Designing an antibody Fv against a Streptomyces DUF3846 protein

A methionine near the end of a helix is the landmark of this site on a DUF3846 domain-containing protein from Streptomyces. The helix mixes hydrophobic and charged side chains, and neighbouring strands complete the surface. All structures and outcomes here are computed rather than measured, with each effect judged by comparing modelled interfaces.

Target sequence: MPKTTTTTESYALLLRTDGTFELLDWPNGTHVHLNTLYKAIGCQNVAAVDITDKLTMWLDDEGLYNGSVVNRPATLLYAAHQPPHQLYYGHAVITGGTDRHGNTLGLTRDQVLELVEHHLMTLDIPIPAQRTN

Starting antibody: VH: DVQLQESGPSLVKPSQTLSLTCSVTGDSVSSGQWSWIRKFPGNRLEYMGYVNYGGGTFYNPSLKSRISITRDTSKNQYYLDLNSVTTEDTATYYCANLLKGYWGQGTLVTVSA VL: DIVLTQSPATLSVTPGNSVSLSCRASQSVELFLHWYQQKSHESPRLLIKFNDEPVSGIPSRFSGSGSGTDFTLSINSVETEDFGMYFCQQAKDIAFTFGGGTKLEIK

Structure prediction before any mutation:
């Protein structure tokens, strides 16, 4: 039998611009997801960036324009999976992919561990060259 | 199945460099994080450091500049060099991928005149 | 460095009884705490990762609990094969550290 979907075991990972990180619970119900993101990022609107079909990064939708600081960890995470296109700004929340109904999934425990391992290993690696606006 | 195997000398003289090889089968050293850990007499474990998928390294500050961890992706091996050893470096040395739970059998290295 | 203090140093138990092993961290490691078993003449074996997730193949009598700075490994109905050393390890900080271990021995 496939495992039941329970959000009490699902996670998100907050990557702060200063290189610190925090494990977040990814709550039940899609209507509370935005509030979780707004609180963690400190913004009123979020943008989703697909890193892979199993990893989504959420950032301040206006972060490029409102004087937010570059998020080196989030930028390096994206660059590990995709050709770098731009810098990412402000605090970032990493979640899983989407289910067939468009709901944002949390991270599994294994995904959290892999993300934290990558984050810790790249604390002092320079940001890759940017090709986008 | 993933297997890790340490090889190298079992006896090293003080002030010399301890050099060990970890041979990996069933997984690639070009992906993930590959570590060295040692266990002292008295059962204390010490994390020494890693080399990762991009060739980046981390070294435990307690070992400062004495340690070097490198890899050869064509041989699927990674290496430990520990310079200027003393008798306090006598330990069983393990190669490992801690997050996946893979450990070598360990190799005892004795530092003695 | 994040110091992990394990207690007790030695725990004597009769097979069939249950035990709890403590690991306390000098600062919060959230849920990034792993448990290892090491039997005589063997390599460490990962038992529990991420505080409470058993590794595949680990008997169900092993369980982890806790968060932040205070963690427990529980062994329900200890079997003779369970005797040996148990270590906790934190993975919150890049300078990973291990606890001093608890020796589980037959009473």
């Amino acid at each position: 039998m496939p495992k039941t979907t329970t959000t009490t075991e699902s996670y998100a990972l907050l990557l702060r611009t200063d290189g610190t990180f925090e494990l977040l619970d990814w709550p039940n119900g899609t209507h509370v997801h935005l509030n979780t993101l707004y609180k963690a990022i400190g913004c009123q609107n979020v943008a989703a960036v697909d890193i892979t079909d199993k990893l989504t990064m959420w950032l301040d939708d206006e972060g490029l324009y409102n004087g937010s600081v570059v998020n080196r960890p989030a930028t390096l995470l994206y660059a590990a999976h995709q050709p770098p296109h731009q810098l990412y700004y402000g605090h970032a929340v990493i979640t899983g992919g989407t289910d067939r109904h468009g709901n944002t999934l949390g991270l599994t425990r294994d995904q959290v561990l892999e993300l934290v391992e990558h984050h810790l290993m790249t604390l002092d690696i320079p940001i890759p060259a940017q090709r986008t606006n | 199945d993933v297997q890790l195997q340490e090889s190298g000398p079992s006896l090293v003289k003080p002030s010399q460099t301890l050099s060990l090889t970890c041979s990996v089968t069933g997984d690639s050293v070009s992906s993930g994080q590959w570590s060295w850990i040692r266990k002292f007499p008295g059962n204390r474990l010490e994390y020494m450091g890693y080399v990762n998928y991009g060739g980046g390294t981390f070294y435990n500050p307690s070992l400062k500049s004495r340690i070097s961890i490198t890899r050869d992706t064509s041989k699927n091996q990674y290496y430990l060099d520990l310079n200027s050893v003393t008798t306090e470096d006598t330990a069983t040395y393990y190669c490992a991928n801690l997050l996946k739970g893979y450990w070598g059998q360990g190799t005892l290295v004795t530092v003695s005149a | 460095d994040i110091v992990l203090t394990q207690s007790p140093a030695t725990l004597s138990v009769t097979p069939g009884n249950s035990v709890s092993l403590s690991c306390r961290a000098s600062q919060s490691v959230e849920l990034f705490l792993h448990w290892y078993q090491q039997k005589s003449h063997e390599s460490p074996r990962l038992l529990i990762k991420f505080n409470d997730e058993p590794v595949s193949g680990i008997p169900s009598r092993f369980s982890g609990s806790g968060s932040g700075t205070d963690f427990t490994l529980s062994i329900n109905s200890v079997e003779t094969e369970d005797f040996g050393m148990y270590f906790c390890q934190q993975a919150k900080d890049i300078a990973f550290t291990f606890g001093g271990g608890t020796k589980l021995e037959i009473k």

Antibody residues are marked VH or VL, and numbering is sequential along each chain. At the start, VH Tyr53 rests against target Met121, while the VL loops cover the target's strand residues Tyr11 and Phe21 to Leu23, along with the helix from Arg109 to Val116. Each trial is compared with the working design, the best one so far.

Trial 1. What happens with serine in place of VL Phe32? This CDR-L1 ring lies against target Phe21, Leu23, Val112 and Val116. Prediction: the variant comes out behind, and the model cannot place it on the target with confidence. A small polar side chain probably leaves this hydrophobic patch between strand and helix unfilled. Phe32 stays.

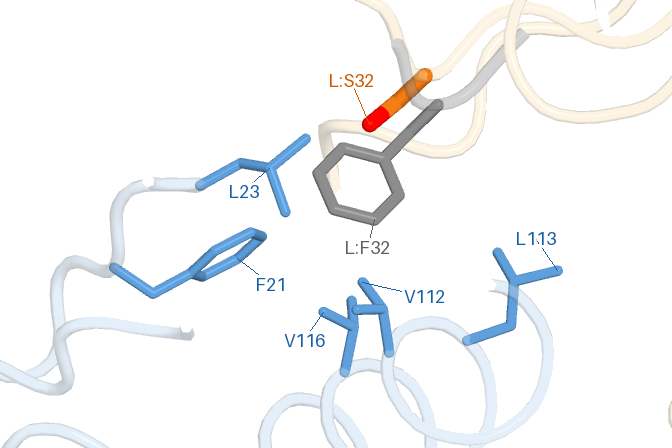
Serine in place of VL Phe32, overlaid on the earlier pose near target Phe21, Leu23, Val112 and Val116, with the old side chain gray, the new one orange and target residues blue. Dashes in these pictures mark polar contacts in a single prediction; the text follows the consensus of the predictions, so the two can differ.

Trial 2. How does the design fare with arginine in place of VH Asn52, a CDR-H2 residue that only grazes target Met121? Prediction: affinity is essentially unchanged. The arginine lies along Met121 and hydrogen-bonds to its backbone, but the cost of ordering a long, charged side chain may cancel the gain. The working design keeps Asn52.

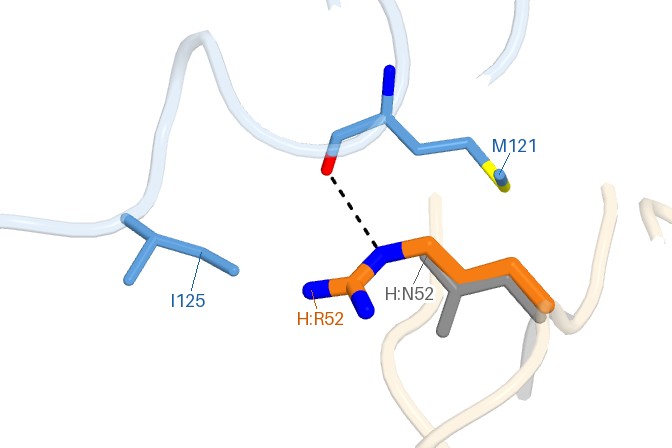
Arginine in place of VH Asn52, shown with target Met121 and Ile125.

Trial 3. What is the effect of serine in place of VL Asp93, which sits in CDR-L3 and has no consistent contact with the target? Prediction: the change is expected to improve binding. Serine just brushes target Leu120, and VH Tyr50 gains a hydrogen bond to the backbone of target Met121. Removing a charge beside a hydrophobic residue may let the end of the helix settle more closely against the antibody. Ser93 joins the working design.

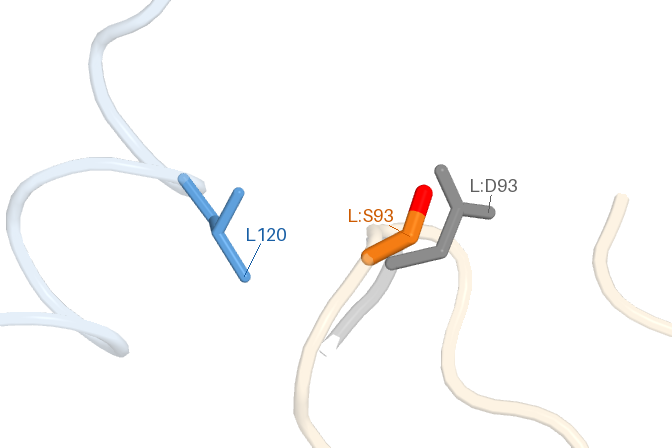
Serine in place of VL Asp93, shown with target Leu120.

Trial 4. What about methionine in place of VL Phe32? In the working design, the ring touches target Leu113 as well as Phe21, Leu23, Val112 and Val116. Prediction: affinity falls sharply, and no reliable bound arrangement emerges. Methionine is hydrophobic but narrow and flexible. Together with the serine result, this suggests that the patch needs the breadth and rigidity of a ring, so Phe32 is kept.

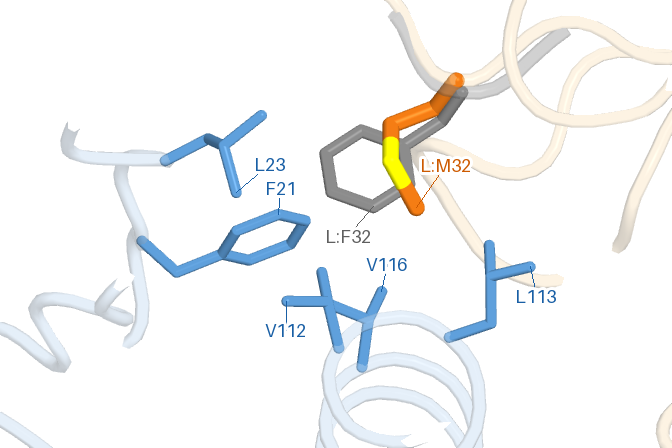
Methionine in place of VL Phe32, overlaid on the earlier pose near target Phe21, Leu23, Val112, Leu113 and Val116.

Trial 5. What follows from arginine in place of VH Phe58, a CDR-H2 residue with no lasting target contact? Prediction: the variant comes out far behind. Arginine makes only a glancing contact with target Leu123, while VL Glu53 loses touch with target Arg109 at the other end of the helix. The local contacts do not explain so large a drop, though the distant loss hints at a change in how the antibody sits. Phe58 remains.

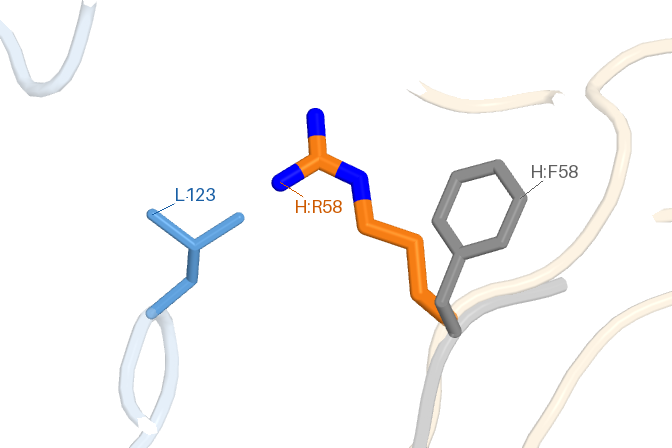
Arginine in place of VH Phe58, shown with target Leu123 and with the old binder overlaid on the new pose.

Trial 6. How does tryptophan in place of VL Leu31 affect the design? This CDR-L1 leucine rests on target Leu23. Prediction: binding is expected to be greatly impaired, and the position of the antibody becomes uncertain. The large indole may not fit where a leucine sits against the strand, and could crowd the neighbouring contacts. Leu31 is retained.

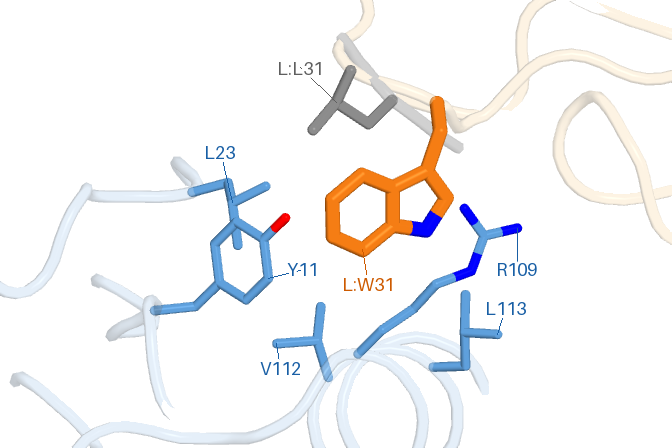
Tryptophan in place of VL Leu31, shown with target Tyr11, Leu23, Arg109, Val112 and Leu113.

Trial 7. What happens with glutamine in place of VL Lys92? The lysine, in CDR-L3, lies against target Phe21 and hydrogen-bonds to its backbone. Prediction: affinity falls steeply, with no trustworthy model of the complex. Glutamine can also donate hydrogen bonds, but it is shorter and uncharged, so it may be unable both to cover the ring and to reach the backbone. Lys92 stays.

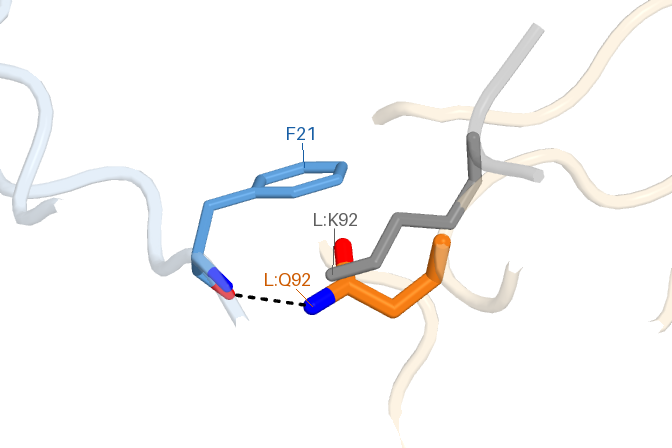
Glutamine in place of VL Lys92, shown with target Phe21.

Trial 8. What does serine in place of VH Phe58 do, given that the ring has no regular partner on the target? Prediction: this variant finishes well behind. Serine makes no consistent contact either, yet VH Gln33 parts from target Glu117, VL Phe32 from target Leu113, and VL Glu53 from target Arg109. Such scattered losses suggest that the ring supports the shape of the antibody's binding surface. The change is dropped.

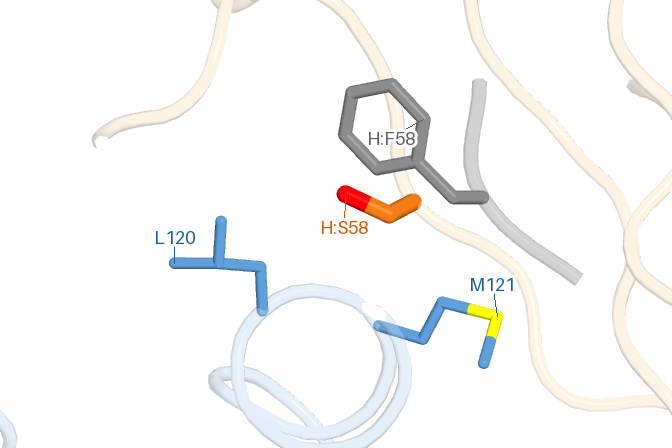
Serine in place of VH Phe58, shown with target Leu120 and Met121.

Trial 9. What is the result of isoleucine in place of VL Glu30? This CDR-L1 residue touches target Leu23 and hydrogen-bonds to its backbone. Prediction: the change is expected to impair binding severely, and the model settles on no dependable placement. Although isoleucine might seem a good partner for leucine, its side chain cannot form hydrogen bonds, and the strand backbone probably needs a polar partner here. Glu30 is kept.

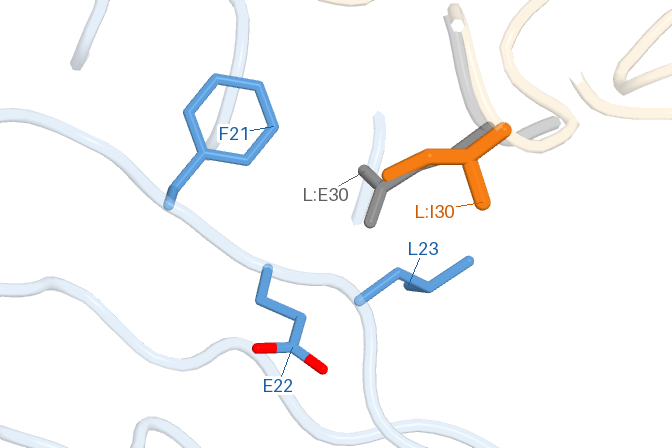
Isoleucine in place of VL Glu30, overlaid on the earlier pose near target Phe21, Glu22 and Leu23.

Trial 10. How does the design respond to aspartate in place of VH Phe58, the ring that makes no steady contact across the interface? Prediction: affinity falls a long way, and the bound arrangement is left in doubt. Positive, neutral polar and negative replacements have now all fared badly, which points to the loss of the hydrophobic ring more than to any one charge. Phe58 stays.

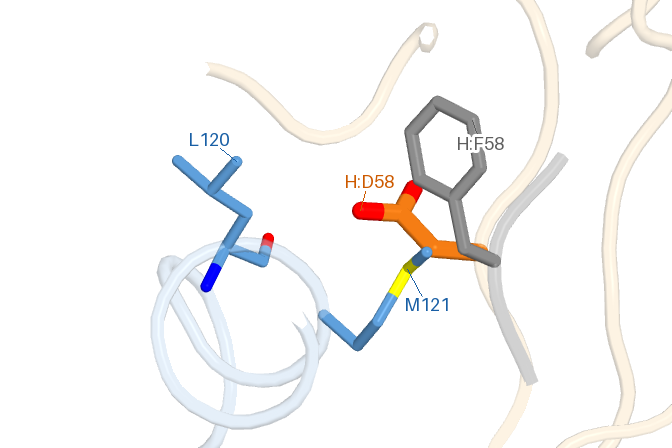
Aspartate in place of VH Phe58, overlaid on the earlier pose near target Leu120 and Met121.

Trial 11. And what of methionine in place of VH Phe58, exchanging a ring that stands clear of the target for a flexible hydrophobic chain? Prediction: the variant comes out far behind. Methionine skims target Leu123 and Ile125, VL Ile94 meets target Leu123, and VL Glu53 forms a salt bridge with target Arg109. However, VH Tyr50 loses its hydrogen bond to the target Met121 backbone, and VL Phe50 leaves target Val112. Hydrophobicity alone appears insufficient, and the ring's shape may be what holds nearby residues in position. The working design is unchanged.

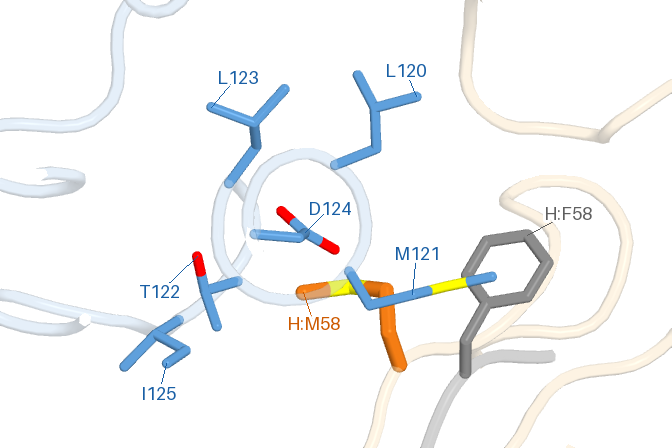
Methionine in place of VH Phe58, shown with the target stretch from Leu120 to Ile125.

Trial 12. What happens with tyrosine in place of VH Gln33, a CDR-H1 residue lying against target Glu117 and Met121? Prediction: affinity rises substantially. Tyrosine touches the same residues, which sit one turn apart on the helix, so the gain probably comes from a better fit. A broad, rigid ring can cover both the methionine and the nonpolar stem of the glutamate. Tyr33 is carried forward alongside VL Ser93.

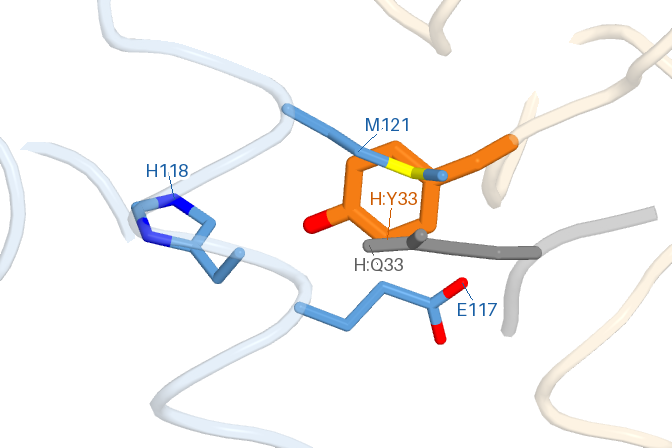
Tyrosine in place of VH Gln33, shown with target Glu117, His118 and Met121.

Trial 13. What is the effect of phenylalanine in place of VL Asp52, which forms a salt bridge from CDR-L2 to target Arg109? Prediction: binding is expected to be much impaired. The ring does lie against the arginine, but the salt bridge is gone and VL Glu53 also loses its contact with Arg109. An aromatic surface seems a poor substitute for an opposite charge here. Asp52 remains.

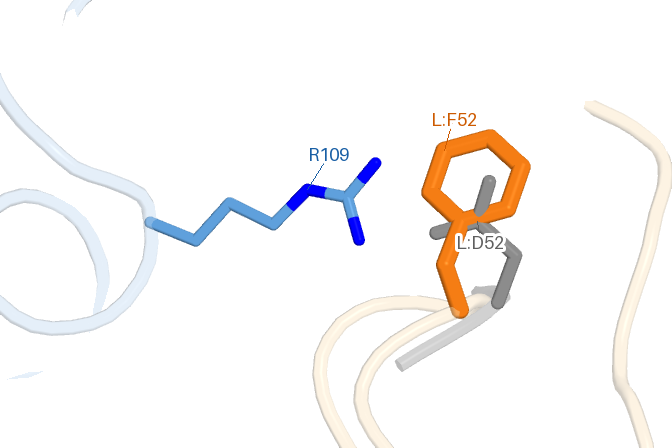
Phenylalanine in place of VL Asp52, shown with target Arg109.

Trial 14. How does methionine in place of VH Tyr33 compare, where the ring spans target Glu117 and Met121? Prediction: the variant comes out behind. Methionine keeps the contact with Met121 but not with Glu117. VH Asn52 now rests against target Met121, yet VL Phe96 loses that contact and VH Tyr50 loses its hydrogen bond to the Met121 backbone. The slimmer side chain probably seats the helix less well, and Tyr33 is kept.

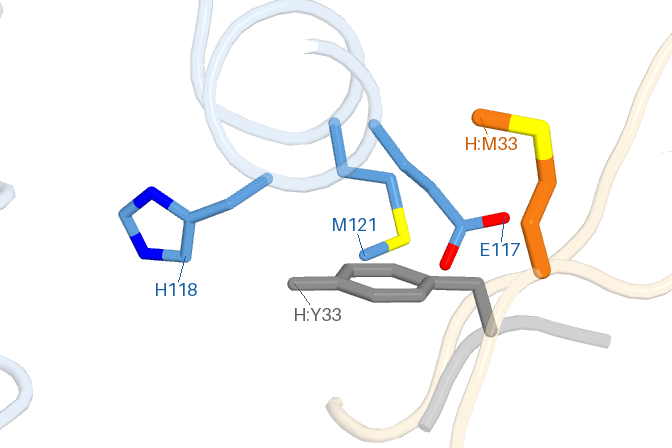
Methionine in place of VH Tyr33, shown with target Glu117, His118 and Met121.

Trial 15. What follows from lysine in place of VH Tyr33, putting a positive charge where the ring touches target Glu117 and Met121? Prediction: affinity falls markedly. The antibody shifts on the target, and lysine touches Met121 without pairing with Glu117. VH Tyr53 gains contact with target Met121 and VL Ile94 with target Leu123, but VH Tyr50 comes away from Met121 and loses its hydrogen bonds to the target backbone at Leu120 and Met121. Since glutamine, methionine and lysine all trail tyrosine, this position likely favors a ring over a flexible chain. Tyr33 stays.

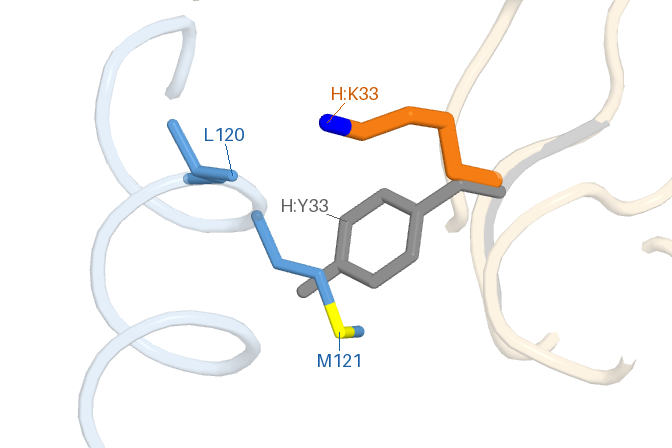
Lysine in place of VH Tyr33, shown with target Leu120 and Met121 and with the old binder overlaid on the new pose.

The best design overall is the one from trial 12, with serine in place of VL Asp93 and tyrosine in place of VH Gln33. It comes out far ahead of the start in the prediction, and its interface is modelled with confidence.

Final antibody: VH: DVQLQESGPSLVKPSQTLSLTCSVTGDSVSSGYWSWIRKFPGNRLEYMGYVNYGGGTFYNPSLKSRISITRDTSKNQYYLDLNSVTTEDTATYYCANLLKGYWGQGTLVTVSA VL: DIVLTQSPATLSVTPGNSVSLSCRASQSVELFLHWYQQKSHESPRLLIKFNDEPVSGIPSRFSGSGSGTDFTLSINSVETEDFGMYFCQQAKSIAFTFGGGTKLEIK

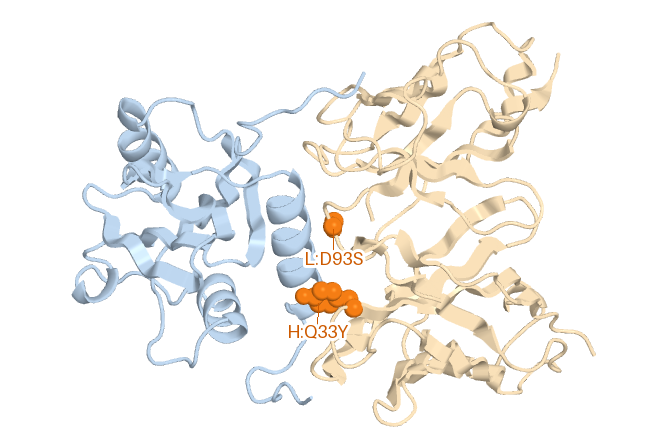
The whole final complex, with the target pale blue, the antibody pale orange and the side chains that differ from the start as orange spheres.

What does this target want from a binder? Around target Met121, the predictions favor aromatic cover and hydrogen bonds to the backbone. VH Tyr33 spans target Glu117 and Met121, VH Tyr50 bonds to the target backbone at Leu120 and Met121, and VH Asn52 bonds to it at Met121. VL Phe96 lies against both of those residues. Nearby, small, neutral serine is preferred to aspartate at VL position 93, and phenylalanine is favored at VH position 58 even without a steady target contact.

Between strand and helix, the predictions favor the ring of VL Phe32 on the hydrophobic patch and the moderate bulk of VL Leu31 beside target Leu23. They also favor VL Glu30 and VL Lys92 as polar partners for the strand backbone, and the negative charge of VL Asp52 opposite target Arg109. VL Phe50, VH Leu99, VH Tyr53 and the salt bridge from VL Lys49 to target Asp110 also contribute to the modelled interface, though no trial tests them.

The predictions argue against trading the rings at VH 33, VH 58 and VL 32 for small or flexible side chains, putting a bulky ring at VL 31, or giving up the strand hydrogen bonds and the salt bridge to target Arg109. A new contact is not enough to justify a change if it unsettles those already in place.